Mutations in a helical minibinder against a DUF3127 domain-containing protein

A tyrosine at the end of a β-strand marked one edge of the site on the target, a DUF3127 domain-containing protein. From there the site ran across strands bearing aromatic, polar and charged side chains to a phenylalanine in a loop.

Target sequence: MSEVIGKVILVGNTEEVGQNGFTKRVIVVETAEQYPQKLAIDFVKDKTSLLDKFKVGDNVSVGINLRGSEYNGRYFVNLQGWRISNNSETTAPSIQQVKEVSSVPSGDDSGLPF

The starting binder, 73 residues long: MSRKEAERFIEEMMRKGLEKVEKYGYSGEAVYREFYFLLQVIASDMPEEAEELIDEYARKFARKLKEVEKRLQ

In silico complex, binder last:
Amino acid sequence: MSEVIGKVILVGNTEEVGQNGFTKRVIVVETAEQYPQKLAIDFVKDKTSLLDKFKVGDNVSVGINLRGSEYNGRYFVNLQGWRISNNSETTAPSIQQVKEVSSVPSGDDSGLPF
Amino acid sequence: MSRKEAERFIEEMMRKGLEKVEKYGYSGEAVYREFYFLLQVIASDMPEEAEELIDEYARKFARKLKEVEKRLQ
Repeated sequence: MSEVIGKVILVGNTEEVGQNGFTKRVIVVETAEQYPQKLAIDFVKDKTSLLDKFKVGDNVSVGINLRGSEYNGRYFVNLQGWRISNNSETTAPSIQQVKEVSSVPSGDDSGLPF
Repeated sequence: MSRKEAERFIEEMMRKGLEKVEKYGYSGEAVYREFYFLLQVIASDMPEEAEELIDEYARKFARKLKEVEKRLQ
């Protein structure tokens, strides 16, 4: 289970994929690290409505799933969002650990900052 | 959602993806990447069937993409 913590820099429009209601929506979050990362996170189906409450400039914590794929020997990853909330400094530990996202040396969620 | 409903969405996504490559100049790689991601999300609603559903449709879409790419060459 991984999280992305940062500031919203883009909230995309809801796009329909096919007929009658399968939808996708992207949000881009910029992390607050020494080397900020601009991470695109896709919300899908009923989760697209979670983004209605958020706007550029908001500080958020986003729950993500890592979705990997391969095509012709090339490997890709998508970040699927399933939860998003305001990241209030008054109630949450400050540097919540991007550890779940940053199994950094090569990996995933080992808890290293990079 | 039901298996039949999921398959309808998957088939429509395949049709749209092929159209992007054939008519709008998208690369097959870009379209396959997006399709596979969405396929994973759909299949996650049916965990007992997910592996089978993903395998079936990912192979089918890859084959169709290669056919379209051949026609464009």

The binder met the target mainly through its second helix. Each candidate was made from the incumbent, the best design up to that point. All structures and changes in binding described here were computed, and none was measured.

The first candidate combined R33Y and S44Q in helix 2. Binder R33 had rested against target F76 and hydrogen-bonded to the backbone of target V77, while S44 had grazed target R67. Predicted affinity was far lower. No reliable pose emerged, and the effects of the two mutations could not be separated.

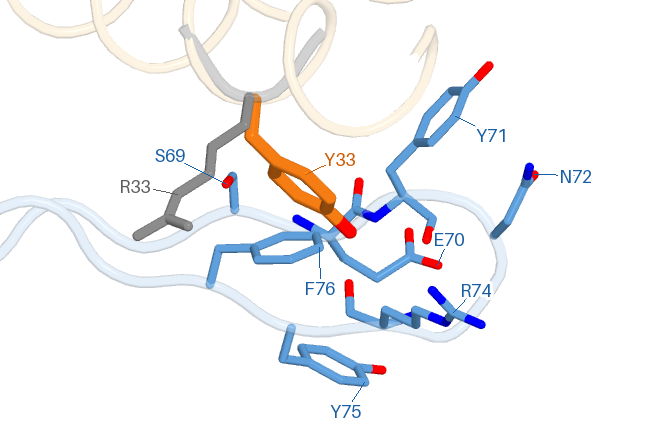
R33Y laid onto the earlier pose near target Y71, R74 and F76, with the old side chain gray, the new one orange and target residues blue. In every panel, a dashed line is a polar contact in that particular model; the text follows the consensus of the predictions, so the two can differ.

M1W and R33V changed the binder's first residue, in faint contact with target K45, and the same arginine beside target F76 and V77. This candidate ranked far worse and could not be placed with confidence. Valine's low helix propensity may have contributed, though neither mutation was tested alone.

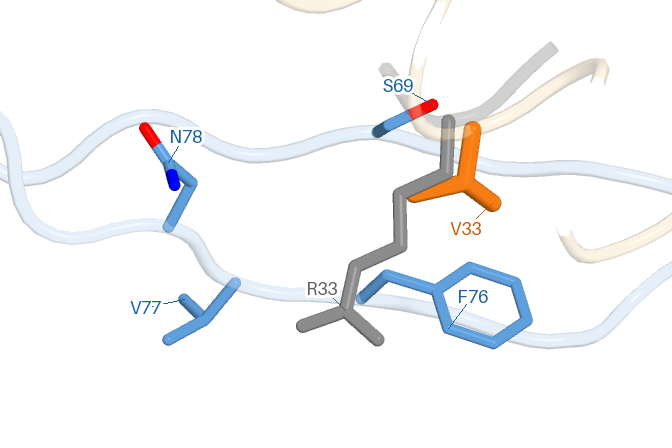
R33V beside target F76, V77 and N78.

Q40N shortened a helix 2 side chain that lay against target R67 and hydrogen-bonded to the backbone of target G68. Predicted affinity increased, and the candidate became the incumbent. N40 hydrogen-bonded to R67, and the pose shifted: binder Y32 gained a hydrogen bond to target S69 and contact with F76, binder Y36 took over the bond to G68, and helix 1 lost contacts with target V17 and G18. The shorter amide probably let helix 2 settle more favorably on the strands.

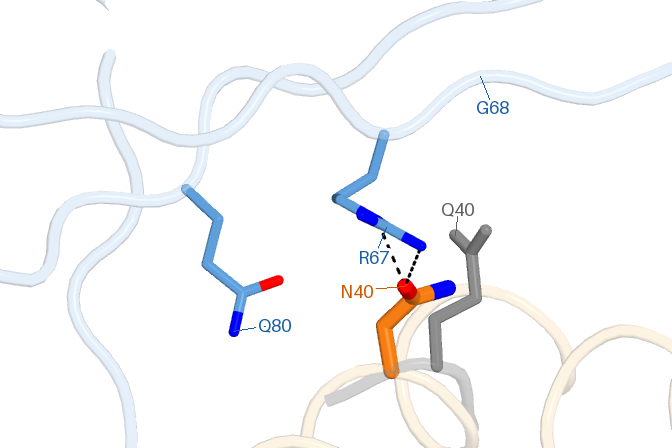
Q40N with target R67, G68 and Q80.

L65P replaced a helix 3 leucine that touched target Y71. The candidate came out far behind in the prediction, without a dependable pose. Proline lacks the backbone hydrogen-bond donor that a helix needs and likely distorted this segment.

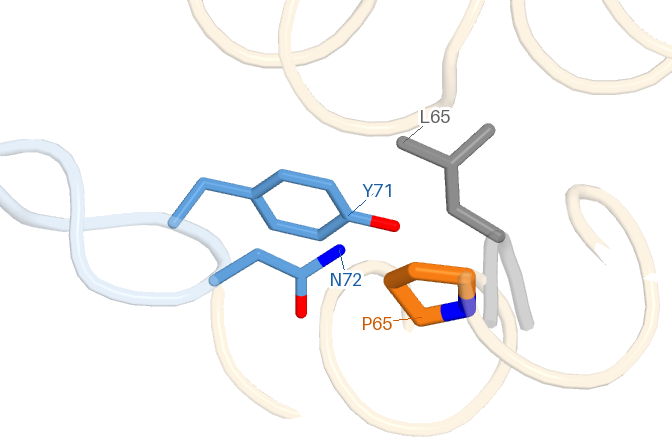
L65P overlaid on the earlier pose near target Y71 and N72.

Y32S altered the helix 2 tyrosine that hydrogen-bonded to target S69 and sat against target Y71 and F76. Predicted affinity decreased sharply, and the binder's placement became uncertain. Serine retained a hydroxyl but presumably had neither the reach nor the surface to replace the ring.

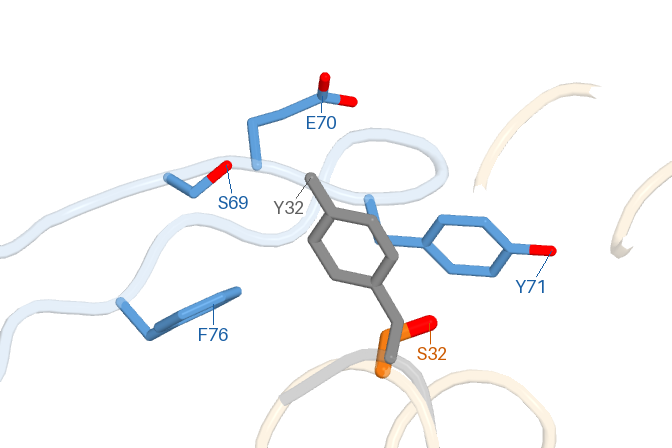
Y32S laid onto the earlier pose beside target S69, Y71 and F76.

I54H changed a helix 3 residue with only marginal contact to target R67. It ranked far worse. H54 made no lasting target contact, and the binder lost both the salt bridge from its E51 to target R67 and the contact of its F37 with target N78. A polar ring may have upset packing between the binder's helices.

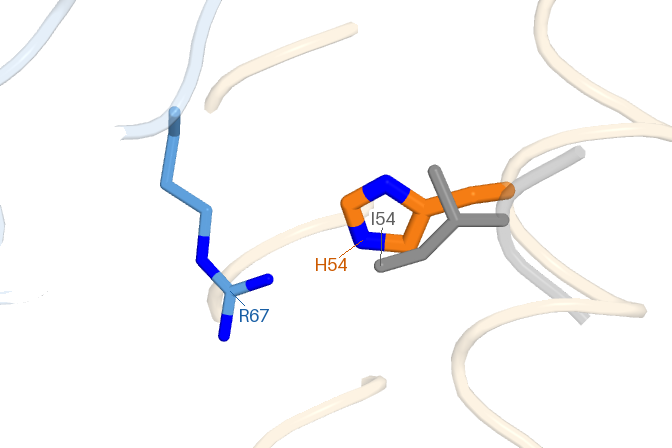
I54H and target R67.

K66W put tryptophan in place of a helix 3 lysine that lay along target Y71. Predicted affinity was much lower. With no trustworthy pose to inspect, crowding by the rigid indole remained only a possible explanation.

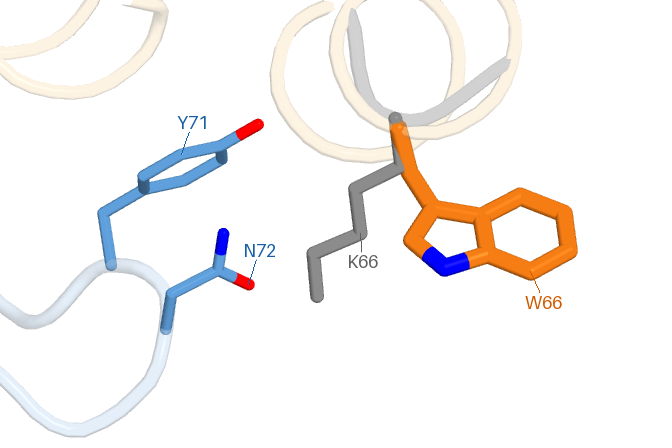
K66W superimposed on the earlier pose near target Y71 and N72.

L38I, in helix 2, was paired with E69D, in helix 3. The leucine had contacted target V17 and F22, and the glutamate had touched and hydrogen-bonded to target Y71. The pair came out behind in the prediction. I38 kept the leucine's partners, whereas D69 only brushed target Y71 and N72. The shorter acid's lost hydrogen bond was a plausible cause, although an effect of I38 could not be excluded.

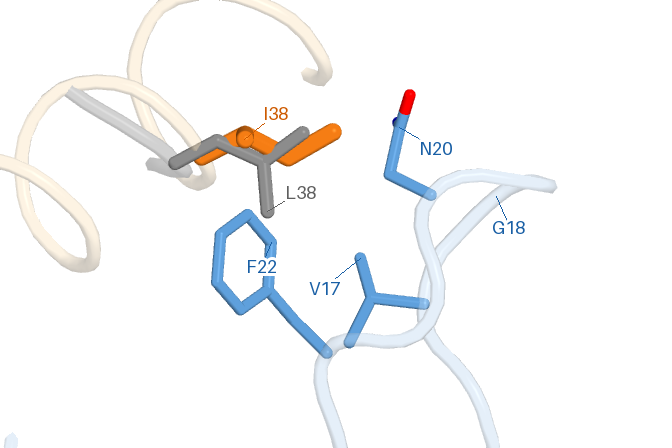
L38I with target V17, N20 and F22.

G28V added a side chain at a helix 2 glycine that just reached target Y71. The candidate ranked far worse and gave no convincing pose. There may have been too little room for a branched residue.

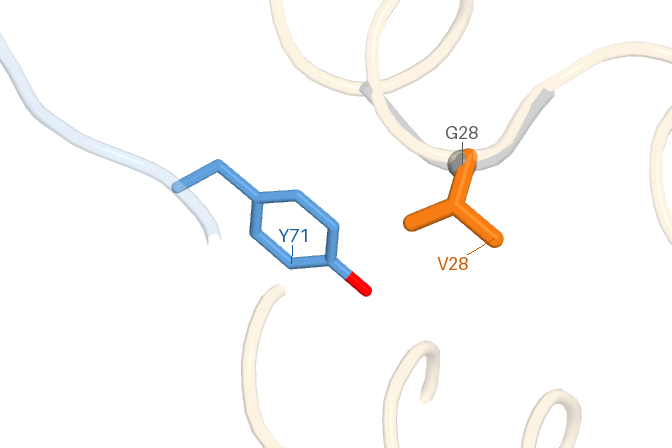
G28V laid onto the earlier pose beside target Y71.

R33G and K66Y removed the binder side chain resting on target F76 and replaced the lysine against target Y71. Predicted affinity fell steeply, leaving no reliable model of the complex. Glycine could have loosened helix 2, and tyrosine could have fitted poorly at position 66, as tryptophan seemed to.

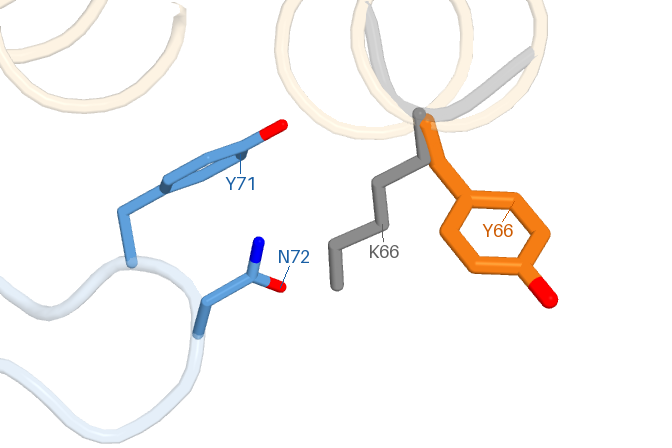
K66Y overlaid on the earlier pose with target Y71 and N72.

Y32N and Y36N exchanged two helix 2 rings for small amides. Y32 had engaged target S69, Y71 and F76, while Y36 had covered target R67 through S69 and F76, with a hydrogen bond to the G68 backbone. The candidate came out far behind in the prediction. N32 retained only target Y71 and N36 only target S69, and binder E51 lost its salt bridge to target R67. The loss of aromatic cover over the strands was the likely cost.

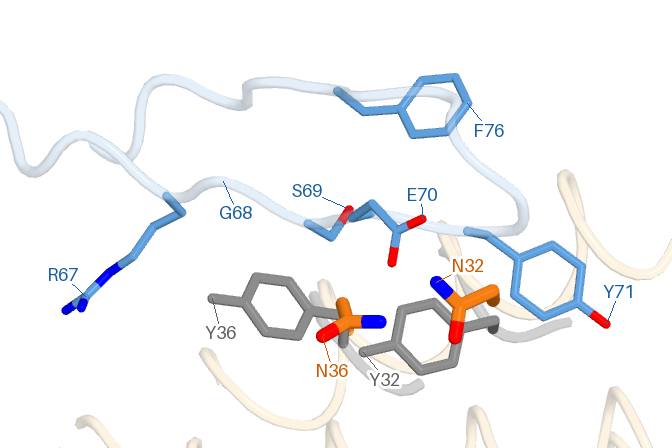
Y32N and Y36N facing target R67 through Y71 and F76.

N40L and E51D changed two binder residues at target R67, which the asparagine had touched and hydrogen-bonded and the helix 3 glutamate had held in a salt bridge. Predicted affinity was higher, and both mutations were carried forward. L40 lay against target R67 and N78, and its backbone hydrogen-bonded to target Q80. D51 kept the salt bridge, and binder I54 also closed against R67. Leucine may have suited the arginine's aliphatic stem while aspartate met its charge, but their contributions were not isolated.

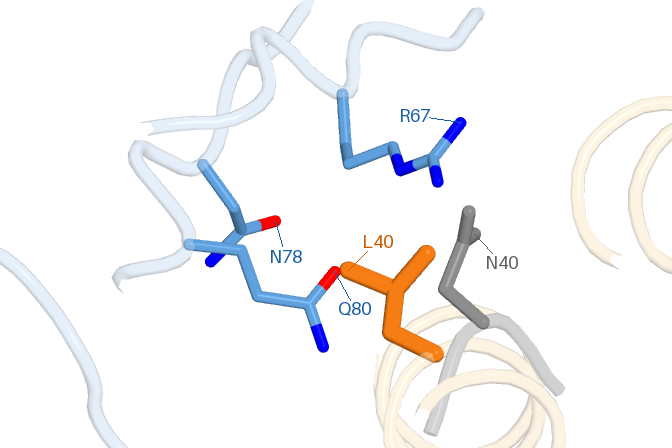
N40L among target R67, N78 and Q80.

D45L and A50L introduced leucines into helices 2 and 3. Binder D45 had formed a salt bridge with target K45, close to the like charge of target D46, and A50 had skimmed target R67. This candidate ranked far worse. L45 scarcely reached K45, L50 had no persistent partner on the target, and binder Y32 and Y36 both left target F76. Losing the salt bridge may have outweighed any relief of repulsion, though L50 could also have disturbed the fit.

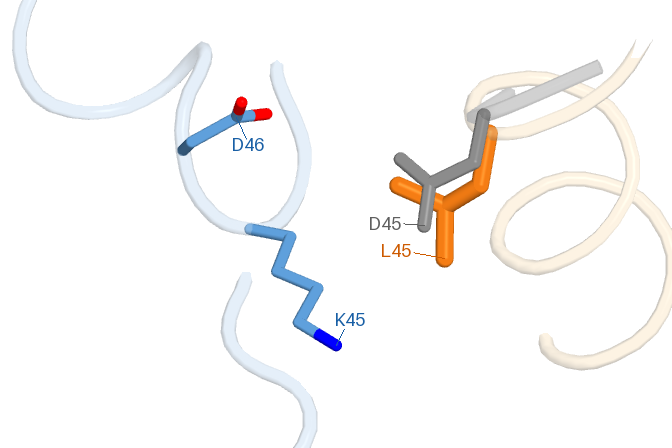
D45L near target K45 and D46.

R33E and Y36W modified neighboring turns of helix 2. Both old residues had touched target F76, and Y36 had also contacted target R67 and S69 and hydrogen-bonded to the G68 backbone. The candidate came out ahead in the prediction and became the incumbent. E33 stayed on F76, while W36 gave up the hydrogen bond but spread across target R67 through S69 and F76 through N78. Binder E29 traded its salt bridge with target R74 for a hydrogen bond to N72, and binder F9 met target F22. The broader ring plausibly helped, although the charge reversal may have shared the credit.

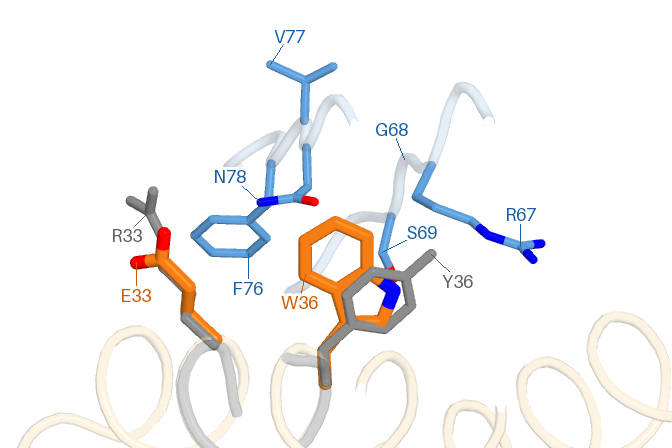
Y36W and R33E with target R67 through S69 and F76 through N78.

Y32F removed the hydroxyl from the binder tyrosine that hydrogen-bonded to target S69 and lay against S69, Y71 and F76. Predicted affinity decreased. F32 preserved the packing but lacked the hydrogen bond, which suggested that the hydroxyl mattered in addition to the ring.

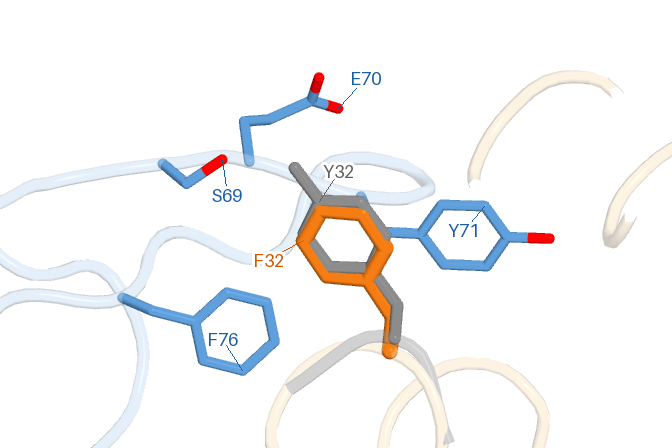
Y32F beside target S69, Y71 and F76.

V41Y enlarged a helix 2 residue nestled among target F22, V44 and K45, its backbone hydrogen-bonded to K45. The result was a much lower predicted affinity. Y41 kept those neighbors and added target T23, but the hydrogen bond disappeared. The ring was perhaps too bulky for the helix to sit as before.

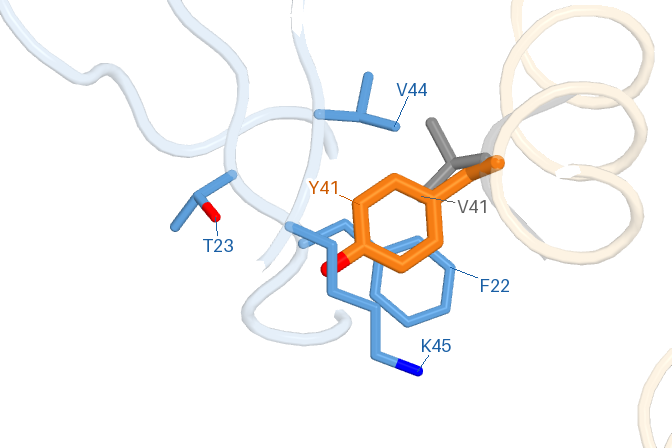
V41Y among target F22, T23, V44 and K45.

E33L placed a hydrophobic side chain where the binder's glutamate met target F76. It ranked worse. L33 still touched F76, but binder E29 returned from target N72 to its salt bridge with R74, and binder Y32 lost its packing against target S69. The local contact did not explain the result, which may have reflected these nearby shifts.

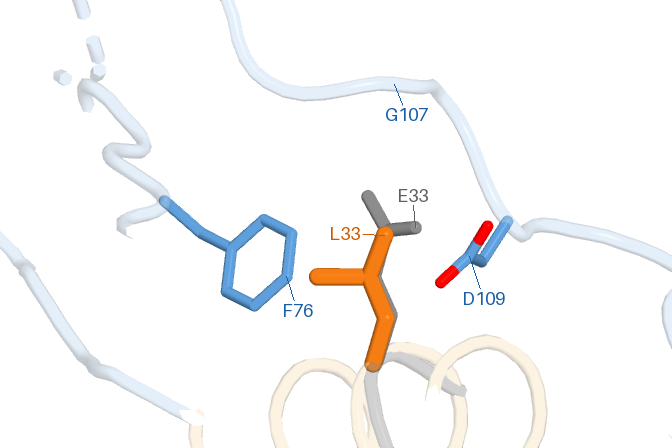
E33L, with the old binder laid onto the new pose, near target F76, G107 and D109.

The best design overall carried R33E, Y36W, Q40L (by way of N40) and E51D. It ranked far better than the start, and its interface was predicted with confidence.

Final sequence: MSRKEAERFIEEMMRKGLEKVEKYGYSGEAVYEEFWFLLLVIASDMPEEADELIDEYARKFARKLKEVEKRLQ

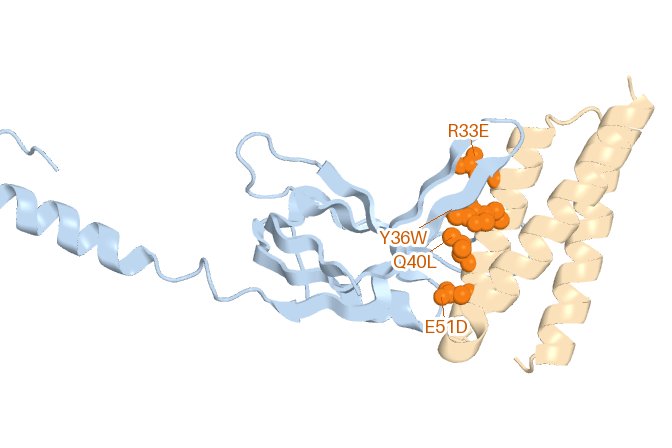
The final complex, with the target pale blue, the binder pale orange and side chains that differ from the start shown as orange spheres.

The predictions favored an interface carried by helix 2. At binder position 32 they preferred tyrosine, with its ring on target Y71 and F76 and its hydroxyl available to S69. They also favored a broad aromatic at 36 together with glutamate at 33, and leucine at 40 together with aspartate at 51 around target R67. The preferred design kept a compact hydrophobic residue at 41 beside target F22 and V44, and an acid at 45 facing target K45. In helix 3, binder L65, K66 and a full-length glutamate at 69 gathered around target Y71.

The changes to avoid in the binder, by these predictions, were small polar residues in place of the central aromatics, added bulk at 28, 41 or 66, histidine at 54 and proline within helix 3. Greater hydrophobicity alone was no dependable route to higher predicted affinity.